# Sequence variants of a minibinder against a DUF3906 protein

The target is a DUF3906 domain-containing protein from Bacillaceae.

Target sequence: MKKKKQYEVTFILNNGEIGHLIEASSLVRARDKIKKHFVDDLNSPVIAITDDLVIIKQNIQYFKVKEYDFFEE

Starting binder sequence: SPNVKDYKLEKGVTVRIEKVEDGYIATLKLFKEAGSPFTDEEVERLVRQAARKLVRFVKKQIPGTRVKIREMTSIRSGGIFLLEFIAQVRPQ

Predicted structure:
């Protein structure tokens, strides 16, 4: 697999923000991964971000995606 | 457990280093609380500083390793900021 980049996804909620890191080959691919949670689970009221973090869809105003650069080791 | 070590780096910042088959998994957890909401600039600074603290600490504990942050989760609400990094640690 070609090198994947890391992206920070930020969910903007009514009373706060939740950040989450994903891997994708491009910004568009990263955005589409997040959009899939809304499209594929249309009837689900929630998005499971991790095993222990779940967001209620109706609390999400919007999300942002940007490339996340970690410092090298 | 003999494969898990927990460290407190400072108030509200902990690191767990867990030995696994091909290296280690290092988890940083950060909790900060303020009297007013955190700004975007403060959050960005905290995230970058936490990443540096994790990498530096792991390399100090286990010299000769590469540290790669694989997962990050953060929550900002009402003057509370929570952050978790999960990093893969391997020999160089």
């Amino acid at each position: 697999m070609k090198k994947k980049k890391q992206y920070e996804v930020t969910f903007i909620l009514n009373n706060g923000e939740i950040g989450h890191l994903i891997e994708a080959s491009s910004l568009v691919r990263a955005r589409d991964k997040i959009k899939k949670h809304f499209v594929d689970d249309l009837n689900s009221p929630v998005i499971a971000i991790t095993d222990d973090l779940v967001i209620i869809k109706q609390n999400i105003q919007y999300f942002k995606v940007k490339e996340y650069d970690f410092f090298e080791e | 457990s003999p494969n898990v070590k927990d460290y407190k780096l400072e108030k509200g910042v902990t690191v767990r280093i867990e030995k696994v088959e091909d290296g280690y998994i290092a988890t940083l957890k950060l909790f900060k609380e303020a009297g007013s909401p955190f700004t975007d600039e403060e959050v960005e600074r905290l995230v970058r500083q936490a990443a540096r603290k994790l990498v530096r600490f792991v390399k100090k504990q286990i010299p000769g390793t590469r540290v790669k942050i694989r997962e990050m989760t953060s929550i900002r609400s009402g003057g509370i900021f929570l952050l978790e990094f999960i990093a893969q640690v391997r020999p160089q």

All structures and binding changes described here are computational predictions, not experimental observations.

## Variant 1

The first mutation is S to I at position 77, in the binder's fourth strand, where serine hydrogen-bonds to the backbone of target N15. With this mutation, the modelled complex seems about as tightly bound.

I77 only grazes target N15 and G16, so the lost hydrogen bond probably contributes little. The starting binder remains the parent sequence, on which the next variant is built.

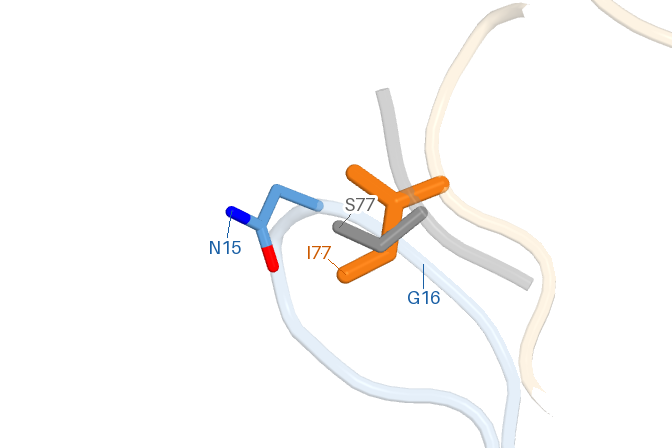
S to I at position 77 near target N15 and G16, with the old side chain gray, the new one orange and target residues blue. In every panel, a dashed line is a polar contact in that particular model; the text goes by what most predictions agree on, which may be fewer bonds.

## Variant 2

Strand 4 takes two mutations, R to N at position 66 and E to F at position 71. R66 rests against target E73, while E71 just brushes target L21. Edited this way, the binder is predicted to bind less strongly.

Its placement on the target is too uncertain to read new contacts, and neither mutation can be blamed alone. Both are dropped.

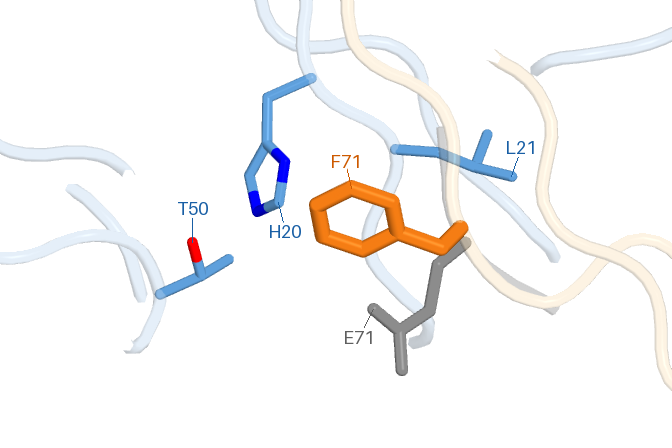
E to F at position 71, with target H20, L21 and T50.

## Variant 3

The binder changes from V to K at position 47, in helix 1, where valine lies against target Y68. The predicted outcome for binding is an improvement.

K47 forms a salt bridge with target E8. Nearby, binder E44 gains a salt bridge with target K66, although it also sits close to the negative E8. Lysine probably helps by supplying a positive charge between these acidic groups, which valine cannot do. This variant becomes the parent sequence.

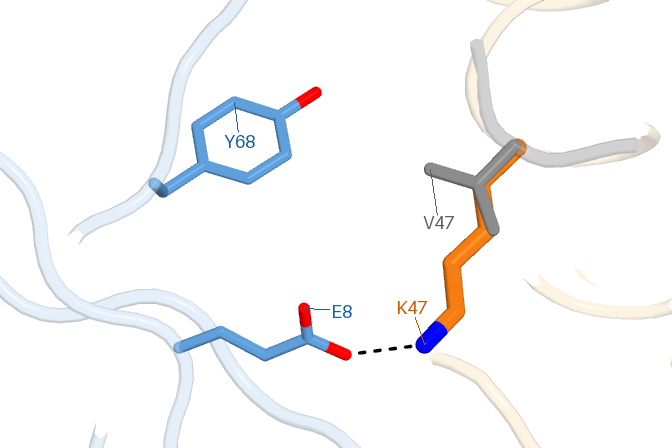
V to K at position 47, with target E8 and Y68.

## Variant 4

This variant combines K to Y at position 68 with M to D at position 72, both in strand 4. K68 scarcely reaches target Q6. M72 nestles against target E8, G19, H20 and L21, and its backbone hydrogen-bonds to H20 and L21. With these mutations, the modelled complex seems far more loosely bound.

No reliable bound arrangement emerges. Replacing a long, nonpolar side chain with a short acid beside target E8 plausibly costs packing and adds repulsion, though the tyrosine may also contribute. The parent sequence is kept.

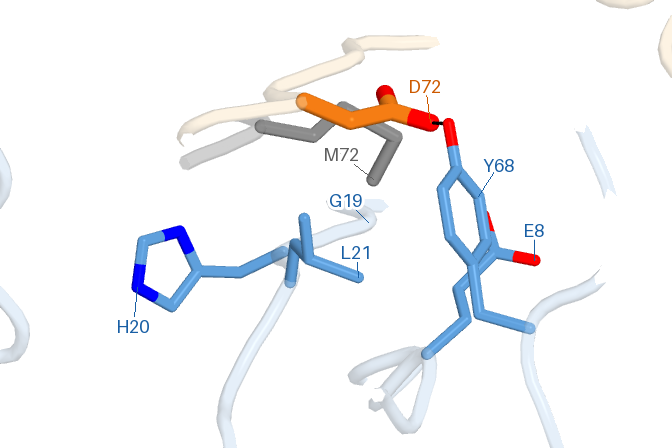
M to D at position 72, with target E8, G19, H20, L21 and Y68.

## Variant 5

The mutation is V to I at position 55, a helix 1 site in glancing contact with target F71. So edited, the binder is expected to bind about as strongly.

The longer I55 settles against F71, but this small addition of nonpolar contact apparently counts for little. Valine stays.

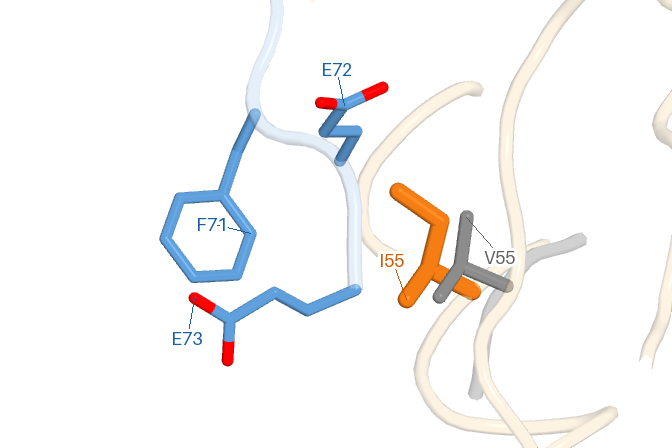
V to I at position 55, with target F71, E72 and E73.

## Variant 6

Strand 4 changes from R to K at position 76. R76 lies along target E17, sharing a backbone hydrogen bond and a salt bridge with it. Predicted binding is essentially unchanged.

K76 preserves all these interactions, suggesting that either long, positive side chain suits the glutamate. The parent sequence keeps arginine.

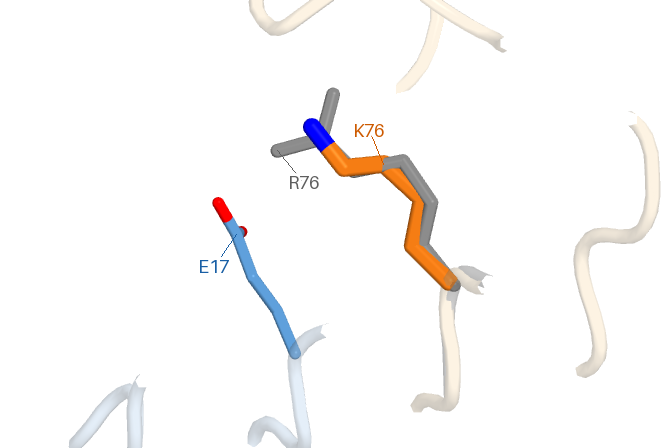
R to K at position 76, with target E17.

## Variant 7

Helix 1 receives A to I at position 51, where alanine lightly touches target Y68. With this mutation, the computed complex seems about as tightly bound.

I51 now meets target F70, as does binder F85. There appears to be room for a larger side chain, but this extra packing brings no clear benefit and the mutation is not retained.

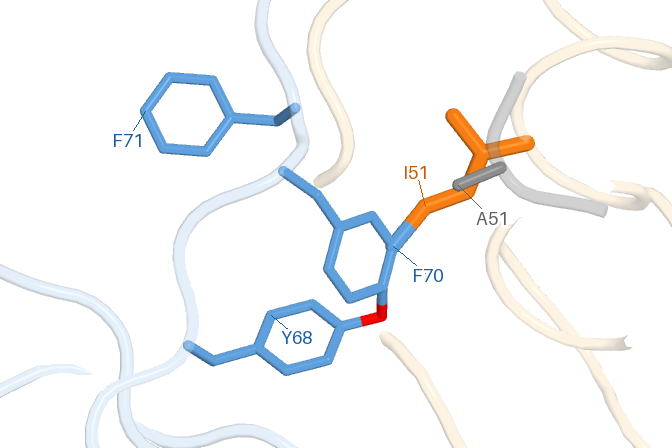
A to I at position 51, with target Y68, F70 and F71.

## Variant 8

The mutations are S to R at position 36 and K to R at position 47. S36 is in a binder loop with no lasting target contact, while K47 in helix 1 forms the salt bridge with target E8. With both edits, the binder is predicted to bind less strongly.

R36 makes no lasting contact either. R47 keeps the salt bridge but lies near the positive target K66. Arginine's broader charged group may fit this site less well than lysine's, although its effect cannot be separated from the loop mutation. Neither is kept.

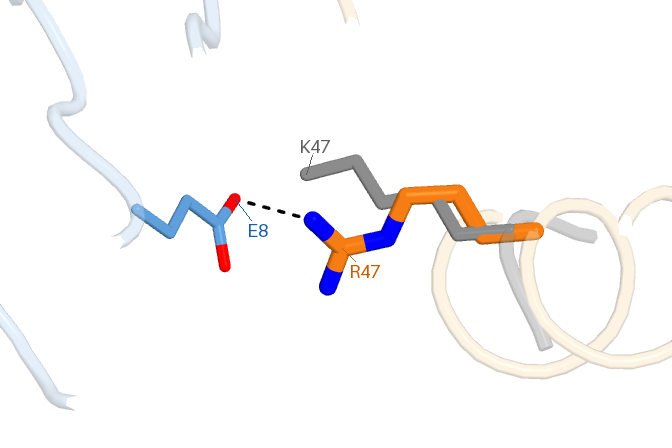
K to R at position 47, with target E8.

## Variant 9

The binder changes from V to R at position 55, replacing the helix 1 valine that skims target F71. The computed outcome is no appreciable change in binding.

R55 hydrogen-bonds to the backbone of F71. The cost of ordering a flexible side chain and displacing water may offset that bond. The parent sequence stands.

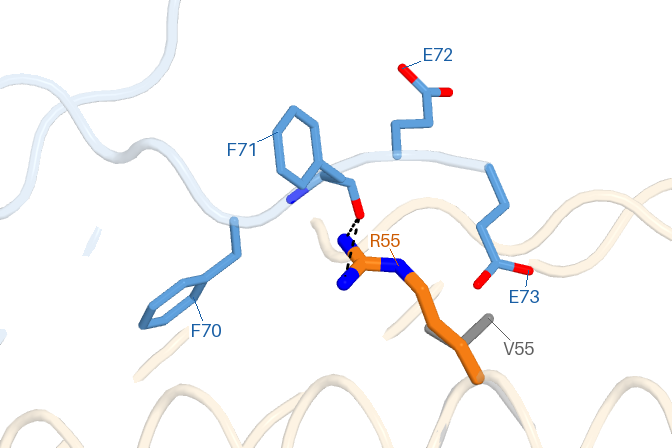
V to R at position 55, with target F70, F71, E72 and E73.

## Variant 10

Next is R to Q at position 52, in helix 1, where arginine leans on target F71. With glutamine, the modelled complex seems about as tightly bound.

Q52 has no persistent contact with the target, which suggests that the arginine's packing is dispensable here. The mutation is not carried forward.

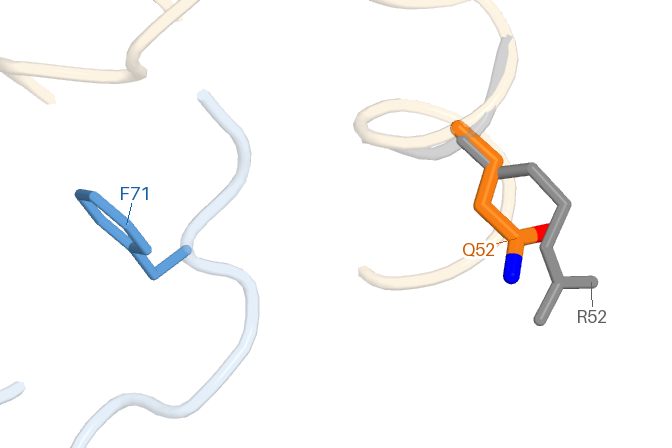
R to Q at position 52, with target F71.

## Variant 11

Strand 5 takes F to L at position 85, where phenylalanine makes only marginal contact with target Y68. Edited this way, the binder is expected to bind more strongly.

L85 itself makes no consistent target contact in this model. However, binder M72 now packs against target Y68 and no longer against G19 and H20. The smaller leucine may let neighbouring side chains settle more favorably, an indirect effect that the contacts only hint at. This variant becomes the parent sequence.

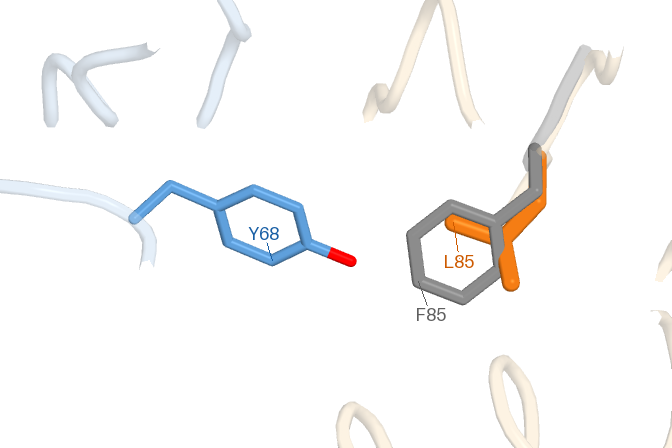
F to L at position 85, with target Y68.

## Variant 12

Two changes are made: A to M at position 51 in helix 1, and M to E at position 72 in strand 4. A51 sits against target F70. M72 contacts target E8, L21 and Y68 and pairs with the backbone of L21. The predicted outcome for binding is a steep decline.

The binder cannot be placed with any certainty. As in variant 4, an acid replaces methionine near target E8, so repulsion and lost packing are reasonable suspects, though neither variant isolates position 72. Both mutations are discarded.

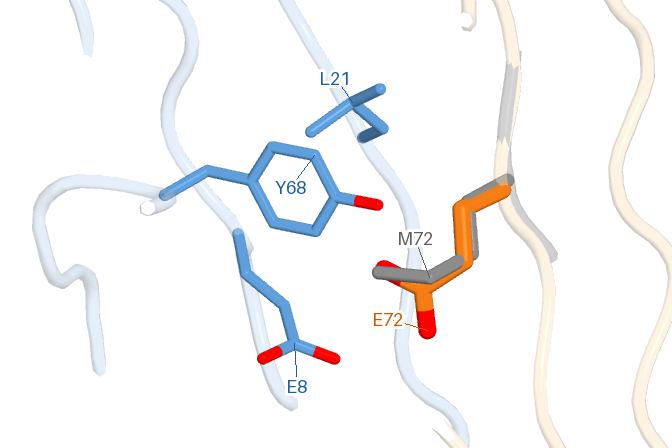
M to E at position 72, with target E8, L21 and Y68.

## Variant 13

This variant pairs A to W at position 51 with G to S at position 78. A51 rests on target F70, and G78, in a binder loop, brushes target N15. With these mutations, the modelled complex seems more tightly bound.

W51 spans target F70 and F71 and hydrogen-bonds to the backbone of E72, while S78 still only brushes N15. Binder E44 gains a hydrogen bond to target Y68, binder V55 shifts from target F70 to E73, and binder K59 forms a salt bridge with E73. Binder I69 and R70 lose their bonds to target Q6 and E23, respectively.

Aromatic packing is a plausible explanation, but serine could also help by restraining the loop. Both mutations enter the parent sequence.

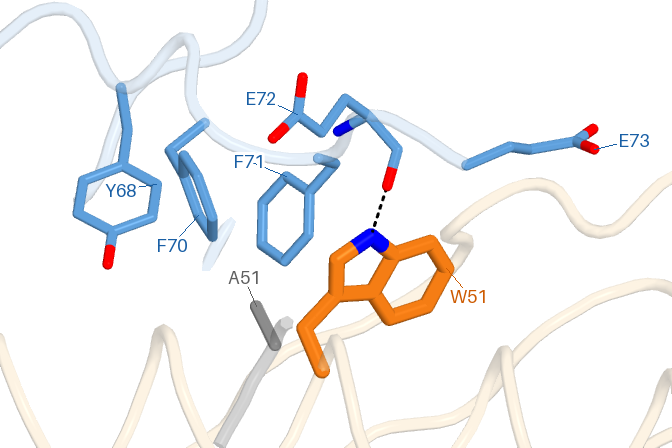
A to W at position 51, with target Y68, F70, F71, E72 and E73.

## Variant 14

The mutation is E to Q at position 33, a strand 3 site with no sustained target contact. With this edit, the binder is predicted to bind about as strongly.

Q33 does not engage the target either, so the charge here probably matters little. Glutamate is retained.

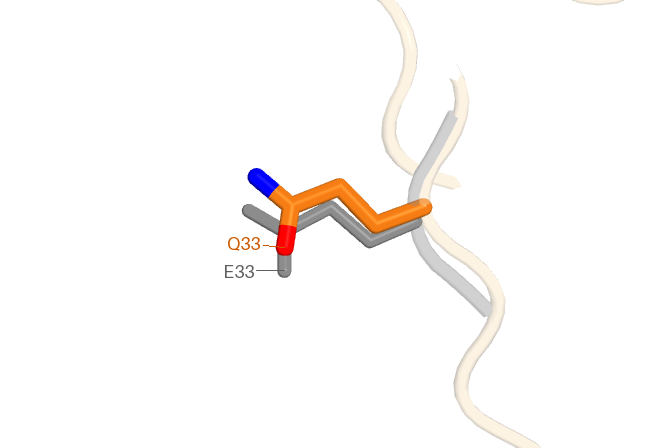
E to Q at position 33, with no target residue near enough to be drawn.

## Variant 15

The binder changes from W to A at position 51 and from S to W at position 74. W51 covers target F70 and F71 and bonds to the backbone of E72. S74, in strand 4, hydrogen-bonds to the backbone of target G19 through both its side chain and its backbone. The predicted outcome for binding is an improvement.

W74 keeps the backbone pairing, lies across target T10, E17, I18 and G19, and hydrogen-bonds to target E8. A51 still reaches both phenylalanines. Binder E44 packs against target Y68, and binder R48 bonds to the backbone of target D69. Meanwhile, target K66 loses its salt bridge with binder E44 and lies near binder K47, and target E73 loses its packing with binder V55 and its salt bridge with binder K59.

The broad tryptophan ring covering the target's strands is a likely source of the gain, though neither mutation is tested alone. Both pass into the parent sequence.

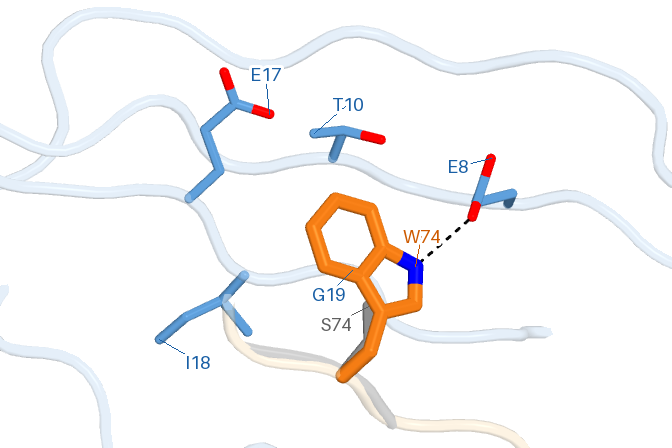
S to W at position 74, with target E8, T10, E17, I18 and G19.

## Variant 16

Helix 1 receives A to V at position 51, where alanine is tucked against target F70 and F71. With this mutation, the computed complex seems far more loosely bound.

V51 packs against F70 alone. Binder E44 and K47 lose their contacts with target Y68, although E44 regains its salt bridge with target K66. The helix may sit differently in this sequence background. Bulk or branching alone cannot be the reason, since earlier variants accommodate isoleucine and tryptophan here, and the contacts do not fully explain so large a drop. Alanine stays.

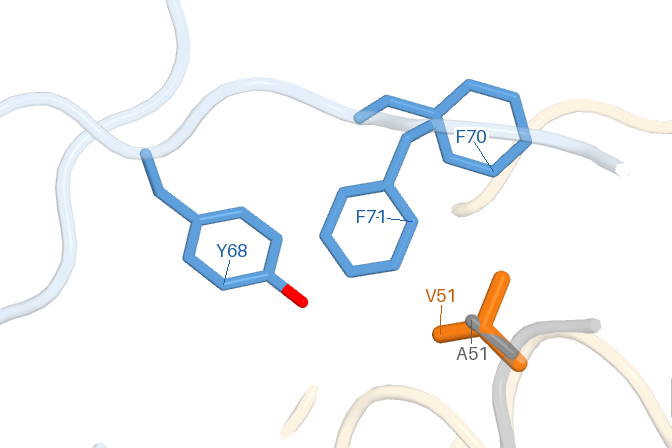
A to V at position 51, with target Y68, F70 and F71.

## Variant 17

The mutation is R to K at position 48, in helix 1, where arginine hydrogen-bonds to the backbone of target D69, F70 and E72. So edited, the binder is expected to bind about as strongly.

K48 keeps the bonds to D69 and E72 and lays its chain against target Y68 and F70, perhaps compensating for the lost bond. The parent sequence is unchanged.

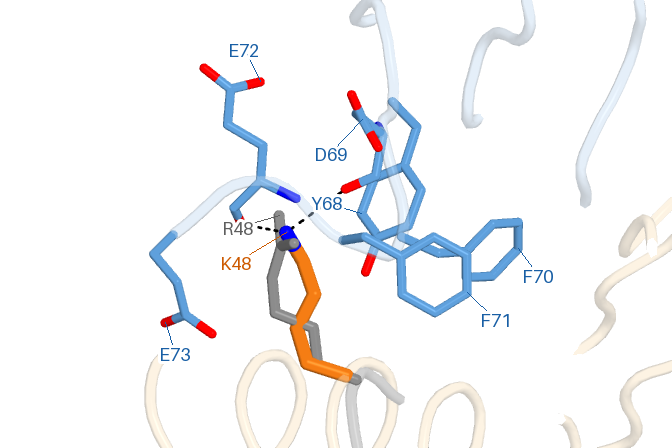
R to K at position 48, with the target segment from Y68 to E73.

## The resulting design

The best design overall is variant 15, which has a confidently modelled interface and is predicted to bind far better than the start. It carries V to K at position 47, S to W at position 74, G to S at position 78 and F to L at position 85.

Final binder sequence: SPNVKDYKLEKGVTVRIEKVEDGYIATLKLFKEAGSPFTDEEVERLKRQAARKLVRFVKKQIPGTRVKIREMTWIRSSGIFLLELIAQVRPQ

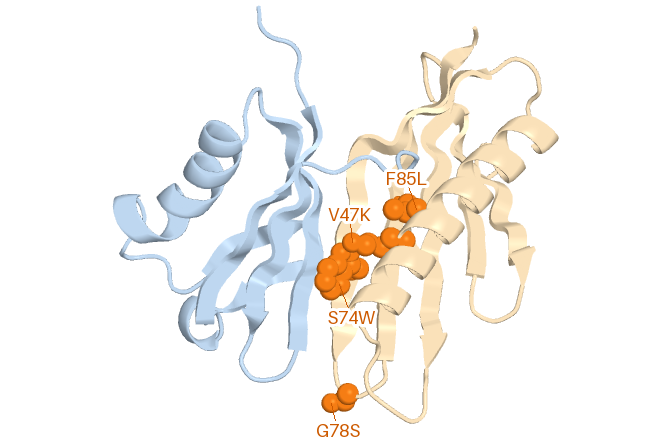
The whole final complex, with the target pale blue, the binder pale orange and side chains that differ from the start as orange spheres.

## What this target wants from a binder

The predictions favor a binder strand that pairs with the backbone of target L21, G19 and E17 through positions 72, 74 and 76. The preferred side chains are a long, nonpolar methionine at 72, a broad aromatic such as tryptophan at 74, and either arginine or lysine at 76.

They also favor a helix against the target loop from Y68 to E73. On the binder, this means lysine at 47 to meet target E8, glutamate at 44 beside target Y68, and arginine or lysine at 48 to bond to the loop's backbone. Alanine at 51 fits against target F70 and F71 when binder W74 is present. In strand 5, leucine is preferred to phenylalanine at 85. The substitutions tried at binder positions 33, 52, 55 and 77 make little predicted difference.

The clearest thing to avoid is valine at 51 in the final background. Acids at 72 also look strongly unfavorable, although that evidence comes from paired mutations. The same caveat applies to the milder warnings against arginine at 36 with arginine at 47, and asparagine at 66 with phenylalanine at 71.